Target, the pyrroloquinoline quinone biosynthesis peptide chaperone PqqD from a Nitrospirota bacterium: MDKDRCFIRDSSVSYRIIDDELIIIDPYRHKLLKLNDTGRAIWELLNGRHSVAQIIDILKEEFDTERETIEKDVCKFINSLNKREIIR

Starting binder, a nanobody (VHH) of 114 residues: QVQLVESGGGLVQAEGSLRLSCLVSGDNFDDLILGWYRQAPGKQREFVARIYADGYKFYADSVRGRFTISKDNSKKTLYLQMGSLQPEDTAVYYCRLADYPPYWGQGTQVTVSS

Predicted complex (target, then binder):
Amino acid sequence: MDKDRCFIRDSSVSYRIIDDELIIIDPYRHKLLKLNDTGRAIWELLNGRHSVAQIIDILKEEFDTERETIEKDVCKFINSLNKREIIR
Amino acid sequence: QVQLVESGGGLVQAEGSLRLSCLVSGDNFDDLILGWYRQAPGKQREFVARIYADGYKFYADSVRGRFTISKDNSKKTLYLQMGSLQPEDTAVYYCRLADYPPYWGQGTQVTVSS
Repeated sequence: MDKDRCFIRDSSVSYRIIDDELIIIDPYRHKLLKLNDTGRAIWELLNGRHSVAQIIDILKEEFDTERETIEKDVCKFINSLNKREIIR
Repeated sequence: QVQLVESGGGLVQAEGSLRLSCLVSGDNFDDLILGWYRQAPGKQREFVARIYADGYKFYADSVRGRFTISKDNSKKTLYLQMGSLQPEDTAVYYCRLADYPPYWGQGTQVTVSS
């Protein structure tokens, strides 16, 4: 994954926040994607102003977890959203 | 250009409460991602809490349930309400812009006596 790339949430994709949980609604697949705390933090940073590398750096400050684990989880999550065209 | 000025630190007894403030200068306060960090003597600086632009809040496990982060967009001020304070909460507390480092305030000392 190109870690210098910045992604932005696609404005056509609907989401809802229920009990502090963010749920992404994909009308083409009729599926709901429920985000945990890590996914929600990544989602909040997908605003076109943060590269993947910067997102990893920011999350490393929040989570007491090995950097390699954070990097893997961030890249896997962002790649999944990109393949689903939820971000661009 | 963003400037961060912390205030509200001081000496407080254990089990007490204290509210920290961080005045944020600059445009676009509503869009900023802001946080609180702290550094105890002889320790590395550690994350305390973060508030995202839409109001989503995230806390370190050590303070969850005791501290509340908030902001007032009209006053361009970030807050940390600290309750049930313990001596291990003694530290210099820093306000931070979570966009790109290293933009930190000067810090405010919080000392919790037993």

The site on PqqD was a largely helical surface. Acidic D37, E44, E61 and E62 lay among nonpolar A41, L45, I58 and F63, with basic R40 in a helix and R49 and H50 in a loop. The nanobody, numbered sequentially rather than by an antibody scheme, met it with CDR2, CDR3 and the framework residues Y37 and F47.

All structures and binding changes described here were computed, and none was measured in the laboratory. Each trial edited the parent, meaning the best design up to that point.

## Trial 1: Y56P and A98D

In the binder, Y56 of CDR2 hydrogen-bonded to target D37 and lay against R40, while A98 of CDR3 only grazed target I58. With Y56P and A98D together, the variant was predicted to bind much less strongly than the parent and was set aside.

No reliable pose emerged. Proline may have distorted CDR2, or aspartate may have been unwelcome beside a nonpolar residue, but the effects could not be separated.

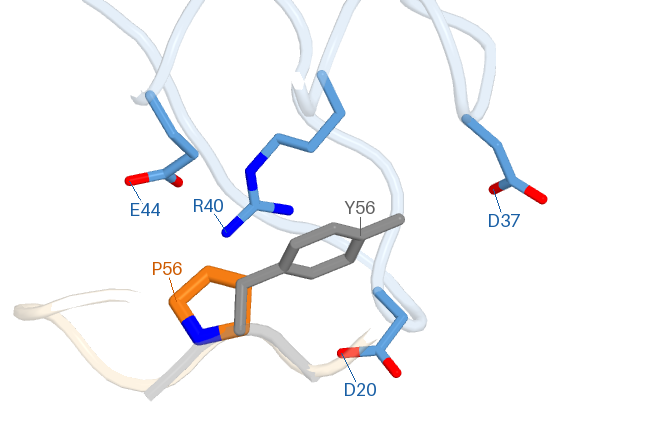
Y56P laid onto the parent's pose near target D37 and R40, with the old side chain gray, the new one orange and target residues blue. Throughout, dashed lines are the polar contacts of just the one model drawn; the description keeps to bonds found in a majority of the models.

## Trial 2: Y56L and R96K

Y56L replaced the same tyrosine at target D37 and R40, and R96K changed a CDR3 arginine that formed a salt bridge with target E61. Adopting the pair was expected to hold the target far more tightly, and this variant became the parent.

L56 packed against target D37, R40 and A41, while K96 made no lasting contact. Binder I33 gained target E44 and L45, and binder R50 traded its packing on E62 for I58. A smaller residue at 56 may have let the surfaces settle together, although neither edit was tested alone.

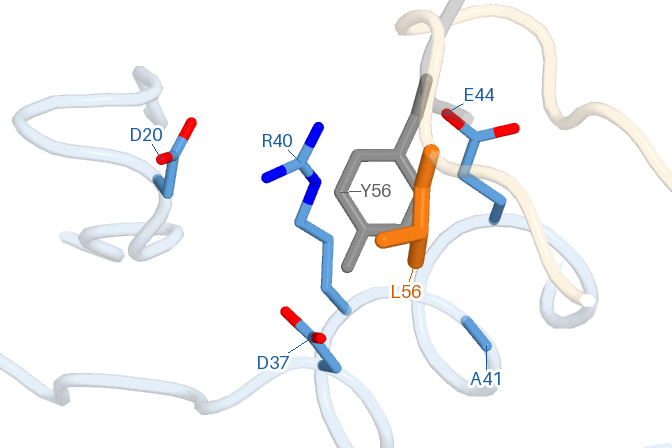
Y56L beside target D37, R40, A41 and E44.

## Trial 3: Y52T

Binder Y52, in CDR2, rested on target A41, E44, L45 and E62 and hydrogen-bonded to E62. For Y52T, modelled binding deteriorated sharply, and the parent was retained.

The complex could not be placed with confidence. Threonine offered a hydroxyl, but probably lacked the reach to cover the nonpolar patch and meet E62.

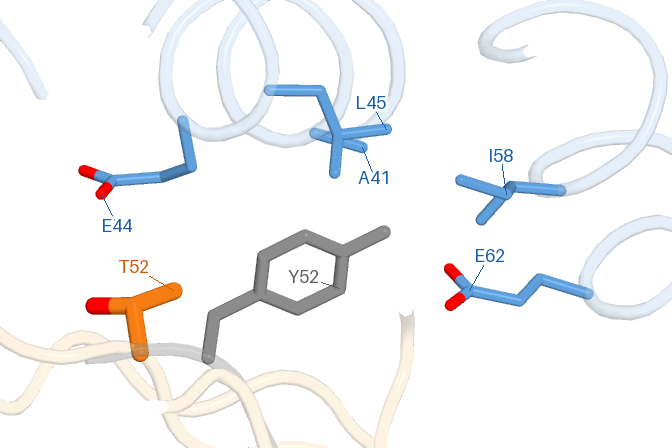
Y52T with target A41, E44, L45, I58 and E62.

## Trial 4: Y52F

Y52F kept the ring that lay on target A41, E44 and L45 and removed the hydroxyl bonded to E62. It likely made the nanobody a much looser binder, according to the prediction, and was dropped.

The pose shifted. F52 touched target R40, A41 and E44, and the binder's framework residues Y37 and F47 lost E61, with Y37 bonding to E62 instead. The tyrosine hydroxyl therefore seemed to fix the register of the wider interface.

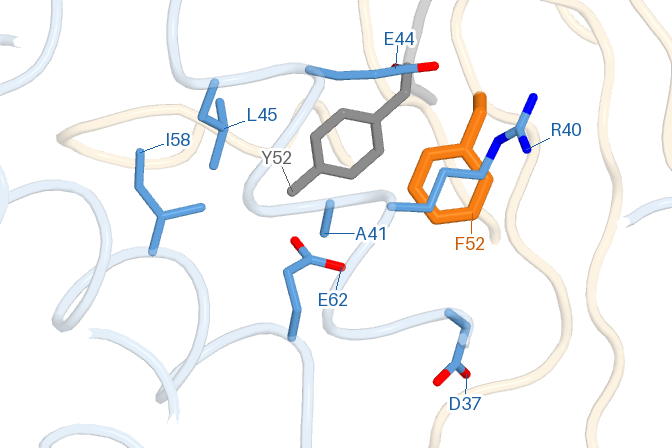
Y52F among target R40, A41, E44, L45 and E62.

## Trial 5: R50Y and F58Y

Both edits fell in CDR2. Binder R50 formed salt bridges with target E61 and E62 and lay on I58, while binder F58 packed against target A41, E62 and F63. For the binder carrying R50Y and F58Y, computed association was strongly disfavored, so the parent stood.

No dependable pose was found. Removing the positive charge facing the glutamates was a plausible cause, though the added hydroxyl at 58 could also have contributed.

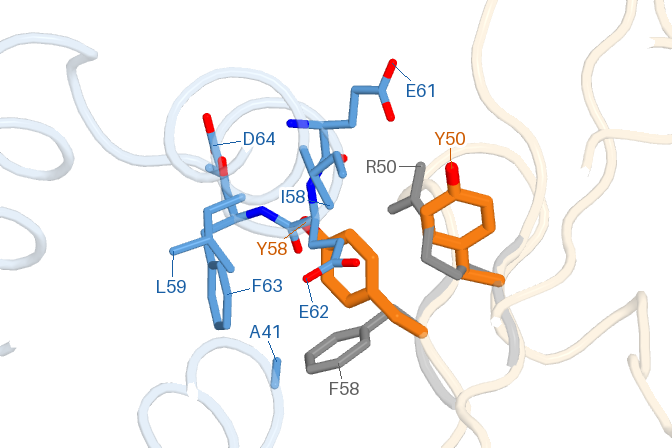
R50Y and F58Y laid onto the parent's pose near target I58, E61, E62 and F63.

## Trial 6: I33R and F58R

Binder I33, in CDR1, touched target E44 and L45, and binder F58 covered target A41, E62 and F63. With I33R and F58R, the variant seemed in the model to bind less strongly than the parent, and it was not kept.

R33 formed salt bridges with target E44 and E62, and R58 lay on D37 and F63 and bonded to the E62 backbone. However, the pose moved, and binder Y37 and F47 lost target E61. The new charge pairs apparently did not repay the disruption of the existing fit.

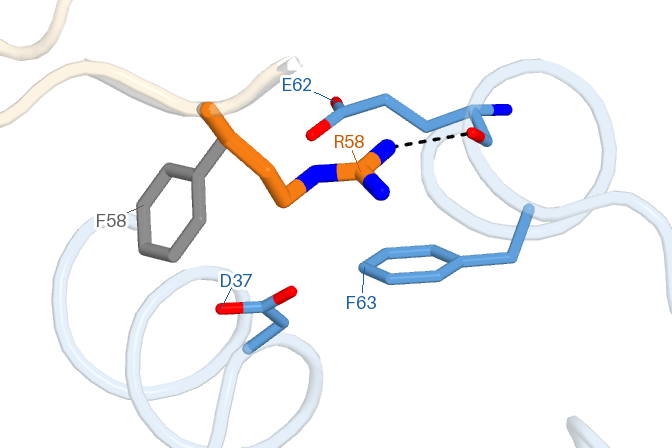
F58R near target D37, E62 and F63, with the parent laid onto the variant's pose.

## Trial 7: D99R

Binder D99, in CDR3, lay against target R49 and formed a salt bridge with it. Adopting D99R was predicted to leave the target held far more weakly, and the edit was discarded.

The variant had no trustworthy pose. The reversal presumably turned attraction to R49 into repulsion: although much of the site was acidic, this loop presented a positive charge.

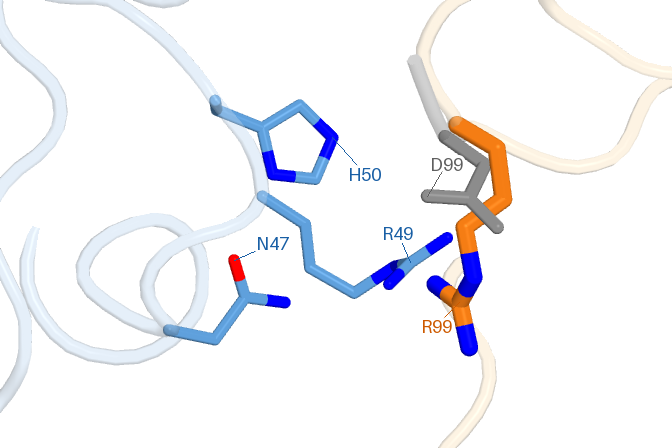
D99R laid onto the parent's pose near target N47, R49 and H50.

## Trial 8: L56F

Binder L56 sat against target D37, R40 and A41. With L56F, predicted binding declined relative to the parent, and leucine stayed.

F56 touched the same residues, but binder I33 lost target E44 and L45, and binder R50 returned from I58 to packing on E62. Binder K96 gained a salt bridge with target E61. This resembled the starting arrangement, suggesting that an aromatic ring at 56 hindered close packing elsewhere.

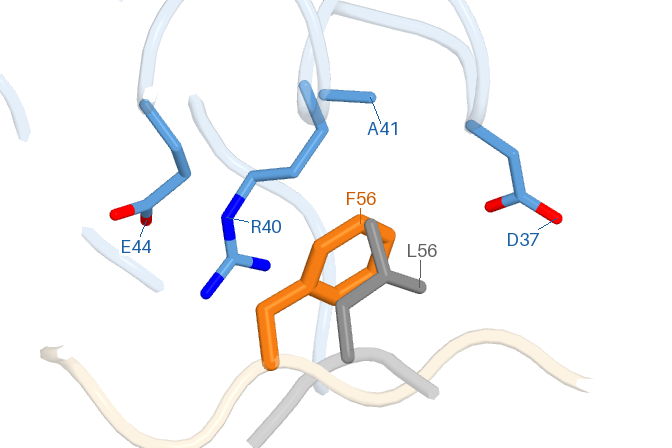
L56F against target D37, R40, A41 and E44.

## Trial 9: Y52N and G55F

Y52N replaced the binder tyrosine that spanned target A41, E44, L45 and E62. G55F enlarged a CDR2 glycine with no persistent target contact. Together they were predicted to make a looser binder and were not carried forward.

In a shifted pose, N52 bonded to the backbone of target E44, and F55 found no stable partner. Binder R50 left target I58 and gained A41, E44 and L45. Loss of the ring probably allowed this rearrangement, though replacing glycine may also have altered the loop.

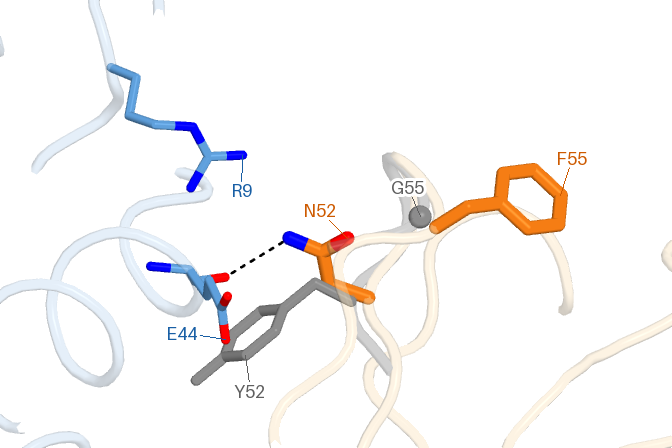
Y52N and G55F with target R9 and E44, the parent laid onto the variant's pose.

## Trial 10: R50L

R50L changed only the binder arginine that lay on target I58 and paired with E61 and E62. Its modelled association was heavily disfavored relative to the parent, which was kept.

No credible pose remained. Leucine could in principle pack against I58, but could not pair with the glutamates. As with tyrosine in trial 5, the missing positive charge was the likely problem.

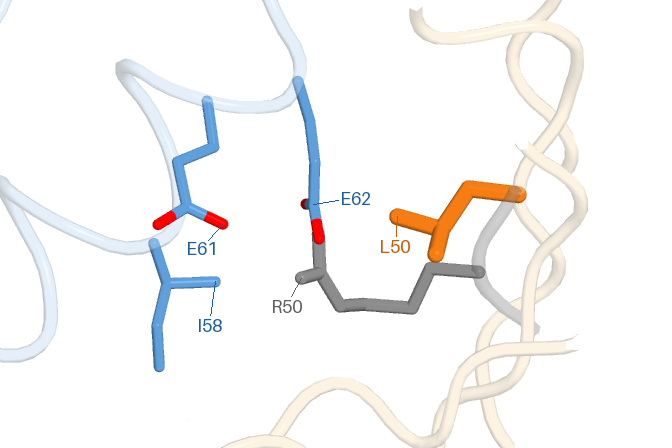
R50L beside target I58, E61 and E62.

## Trial 11: D54S and Y100R

Binder D54, in CDR2, formed a salt bridge with target R40 and touched I17 and E44. Its backbone bonded to E44, but its carboxylate sat near that residue's like charge. Binder Y100, in CDR3, rested on target Q54. The D54S and Y100R variant was predicted to bind more strongly and became the parent.

S54 hydrogen-bonded to both target R40 and E44 and kept the backbone bond. R100 still packed on target Q54 and added a main-chain hydrogen bond with R49. A neutral hydroxyl plausibly suited the oppositely charged neighbors better than an acid, but either edit could have supplied the gain.

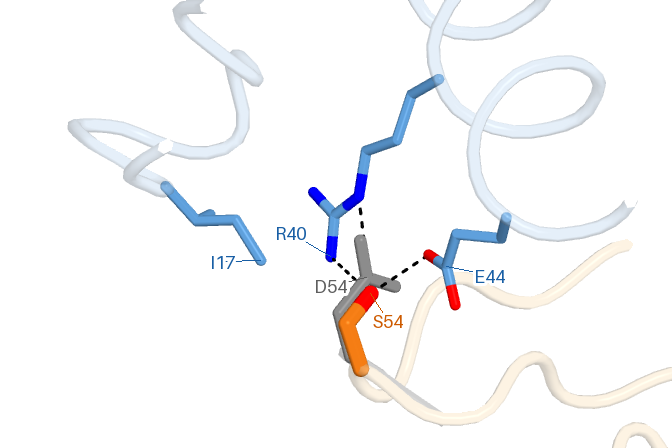
D54S near target I17, R40 and E44.

## Trial 12: Y52N

Y52N was now tried alone, again replacing the binder's ring on target A41, E44 and L45 and its hydrogen bond to E62. The target was expected to be held much more weakly, and tyrosine was retained.

The model gave no convincing pose. Like threonine, asparagine was probably too short to do tyrosine's work. The milder loss in trial 9 could not be credited to G55F, because the parents also differed.

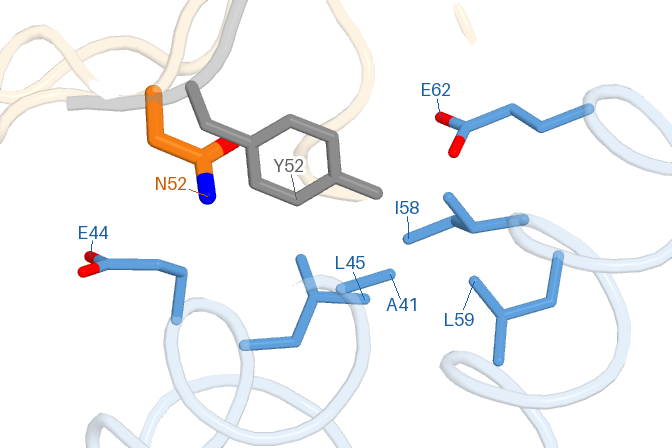
Y52N with target A41, E44, L45, I58 and E62.

## Trial 13: S54G

S54G removed the binder side chain that hydrogen-bonded to target R40 and E44. Computed binding deteriorated, so serine remained.

G54 reached both residues through its backbone alone. In CDR3, binder D99 lost its packing on target R49, and R100 lost its main-chain bond there. The serine hydroxyl thus appeared useful, although glycine's flexibility may also have loosened the loop.

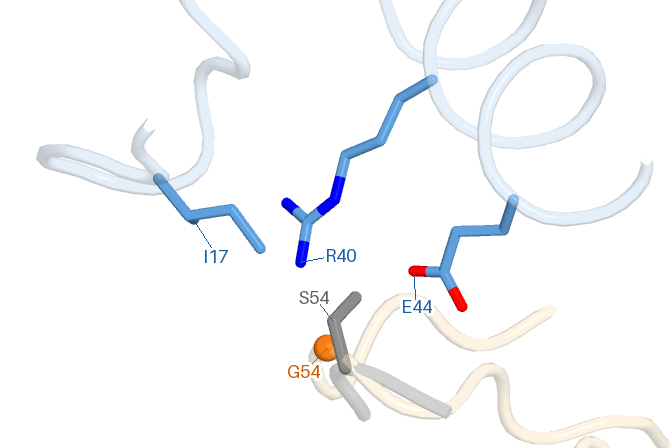
S54G near target I17, R40 and E44.

## Trial 14: I33V

I33V shortened the CDR1 residue that touched target E44 and L45. By prediction, it made the binder neither appreciably tighter nor looser, and the parent was unchanged.

V33 kept target L45 and gave up E44, while a close approach between binder D61 and target D64, both acidic, disappeared. A modest nonpolar contact with L45 seemed sufficient here.

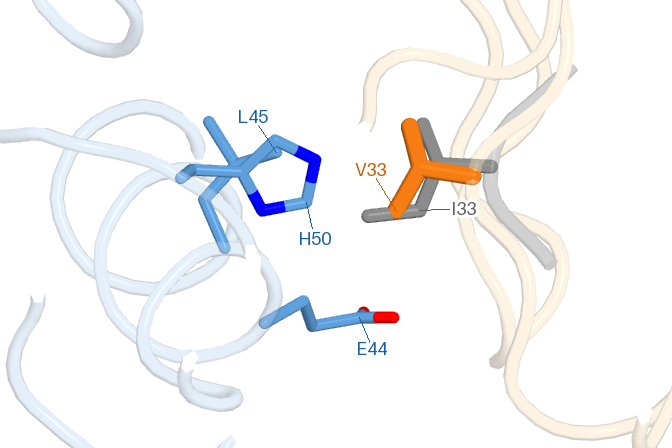
I33V beside target E44, L45 and H50.

## Trial 15: A98E

Binder A98 hydrogen-bonded through its backbone to target H50. For the binder carrying A98E, predicted association was favored over the parent, and the edit was adopted.

E98 kept that bond and packed against target I58, while binder F47 gained target E62. The longer side chain may have supplied useful packing. Yet it also approached the like charge of target E61, and binder D99 and R100 lost their packing and main-chain bond, respectively, at R49. The contacts thus explained the gain only in part.

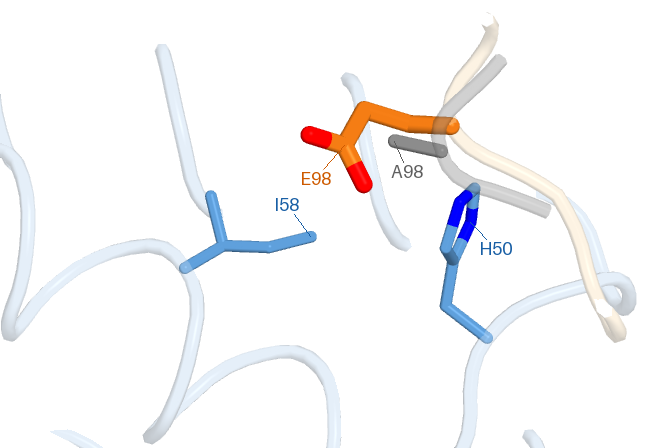
A98E with target H50 and I58.

## Trial 16: L56E

L56E put an acid in place of the binder leucine on target D37, R40 and A41. The variant seemed in the model to bind less strongly than the parent and was set aside.

E56 formed a salt bridge with target R40 but lay close to acidic D37 and E44. Binder F47 lost target E62, and binder F58 lost target D37. Repulsion and reduced packing probably outweighed the new charge pair.

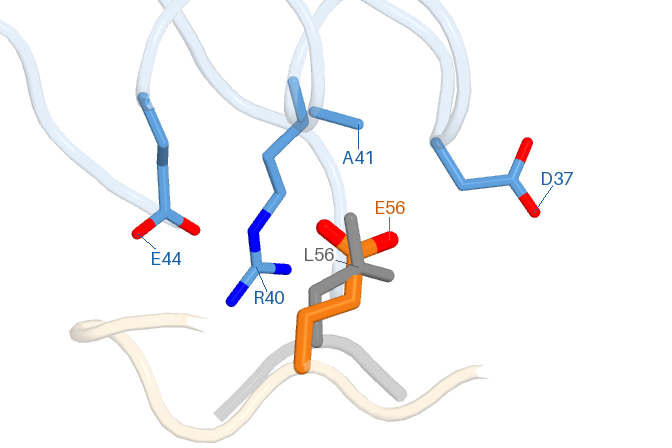
L56E among target D37, R40, A41 and E44.

## The final design and its target

The best design came from trial 15 and carried D54S, Y56L, R96K, A98E and Y100R. It had a confidently modelled interface and was predicted to bind far better than the starting nanobody.

Final binder: QVQLVESGGGLVQAEGSLRLSCLVSGDNFDDLILGWYRQAPGKQREFVARIYASGLKFYADSVRGRFTISKDNSKKTLYLQMGSLQPEDTAVYYCKLEDRPPYWGQGTQVTVSS

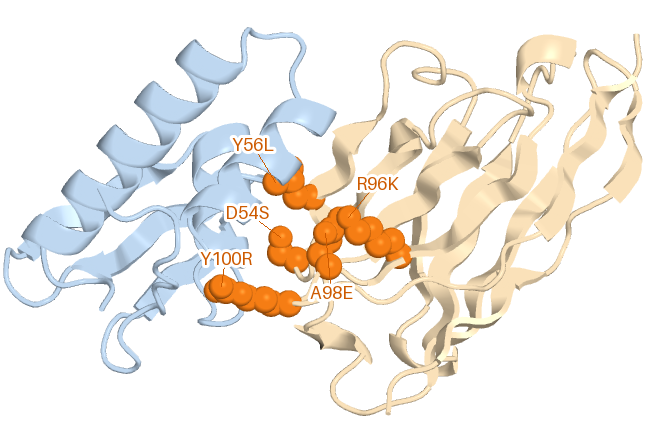
The whole final complex, with the target pale blue, the binder pale orange and side chains that differ from the start as orange spheres.

The predictions favored a binder built around Y52, with its ring on target A41 and L45 and its hydroxyl at E62. Beside it, they favored R50 facing target E61 and E62, and in CDR3, D99 facing target R49. Binder Y37, F47 and F58 supported this core along target E61 to F63, although none was edited alone.

Around the core, the preferred binder residues were a compact, nonpolar leucine at 56, a small, neutral serine at 54 between target R40 and E44, and isoleucine or valine at 33 against target L45. Glutamate was preferred to alanine at 98, where it reached target I58. K96 and R100 arrived only in paired edits, so their individual worth remained unknown.

The predictions argued against removing the ring or hydroxyl at binder position 52, neutralizing 50, reversing the charge at 99, placing glycine at 54, or putting an aromatic or acidic residue at 56. New salt bridges were no guarantee of better predicted binding when they came with like-charged neighbors or disturbed the existing packing.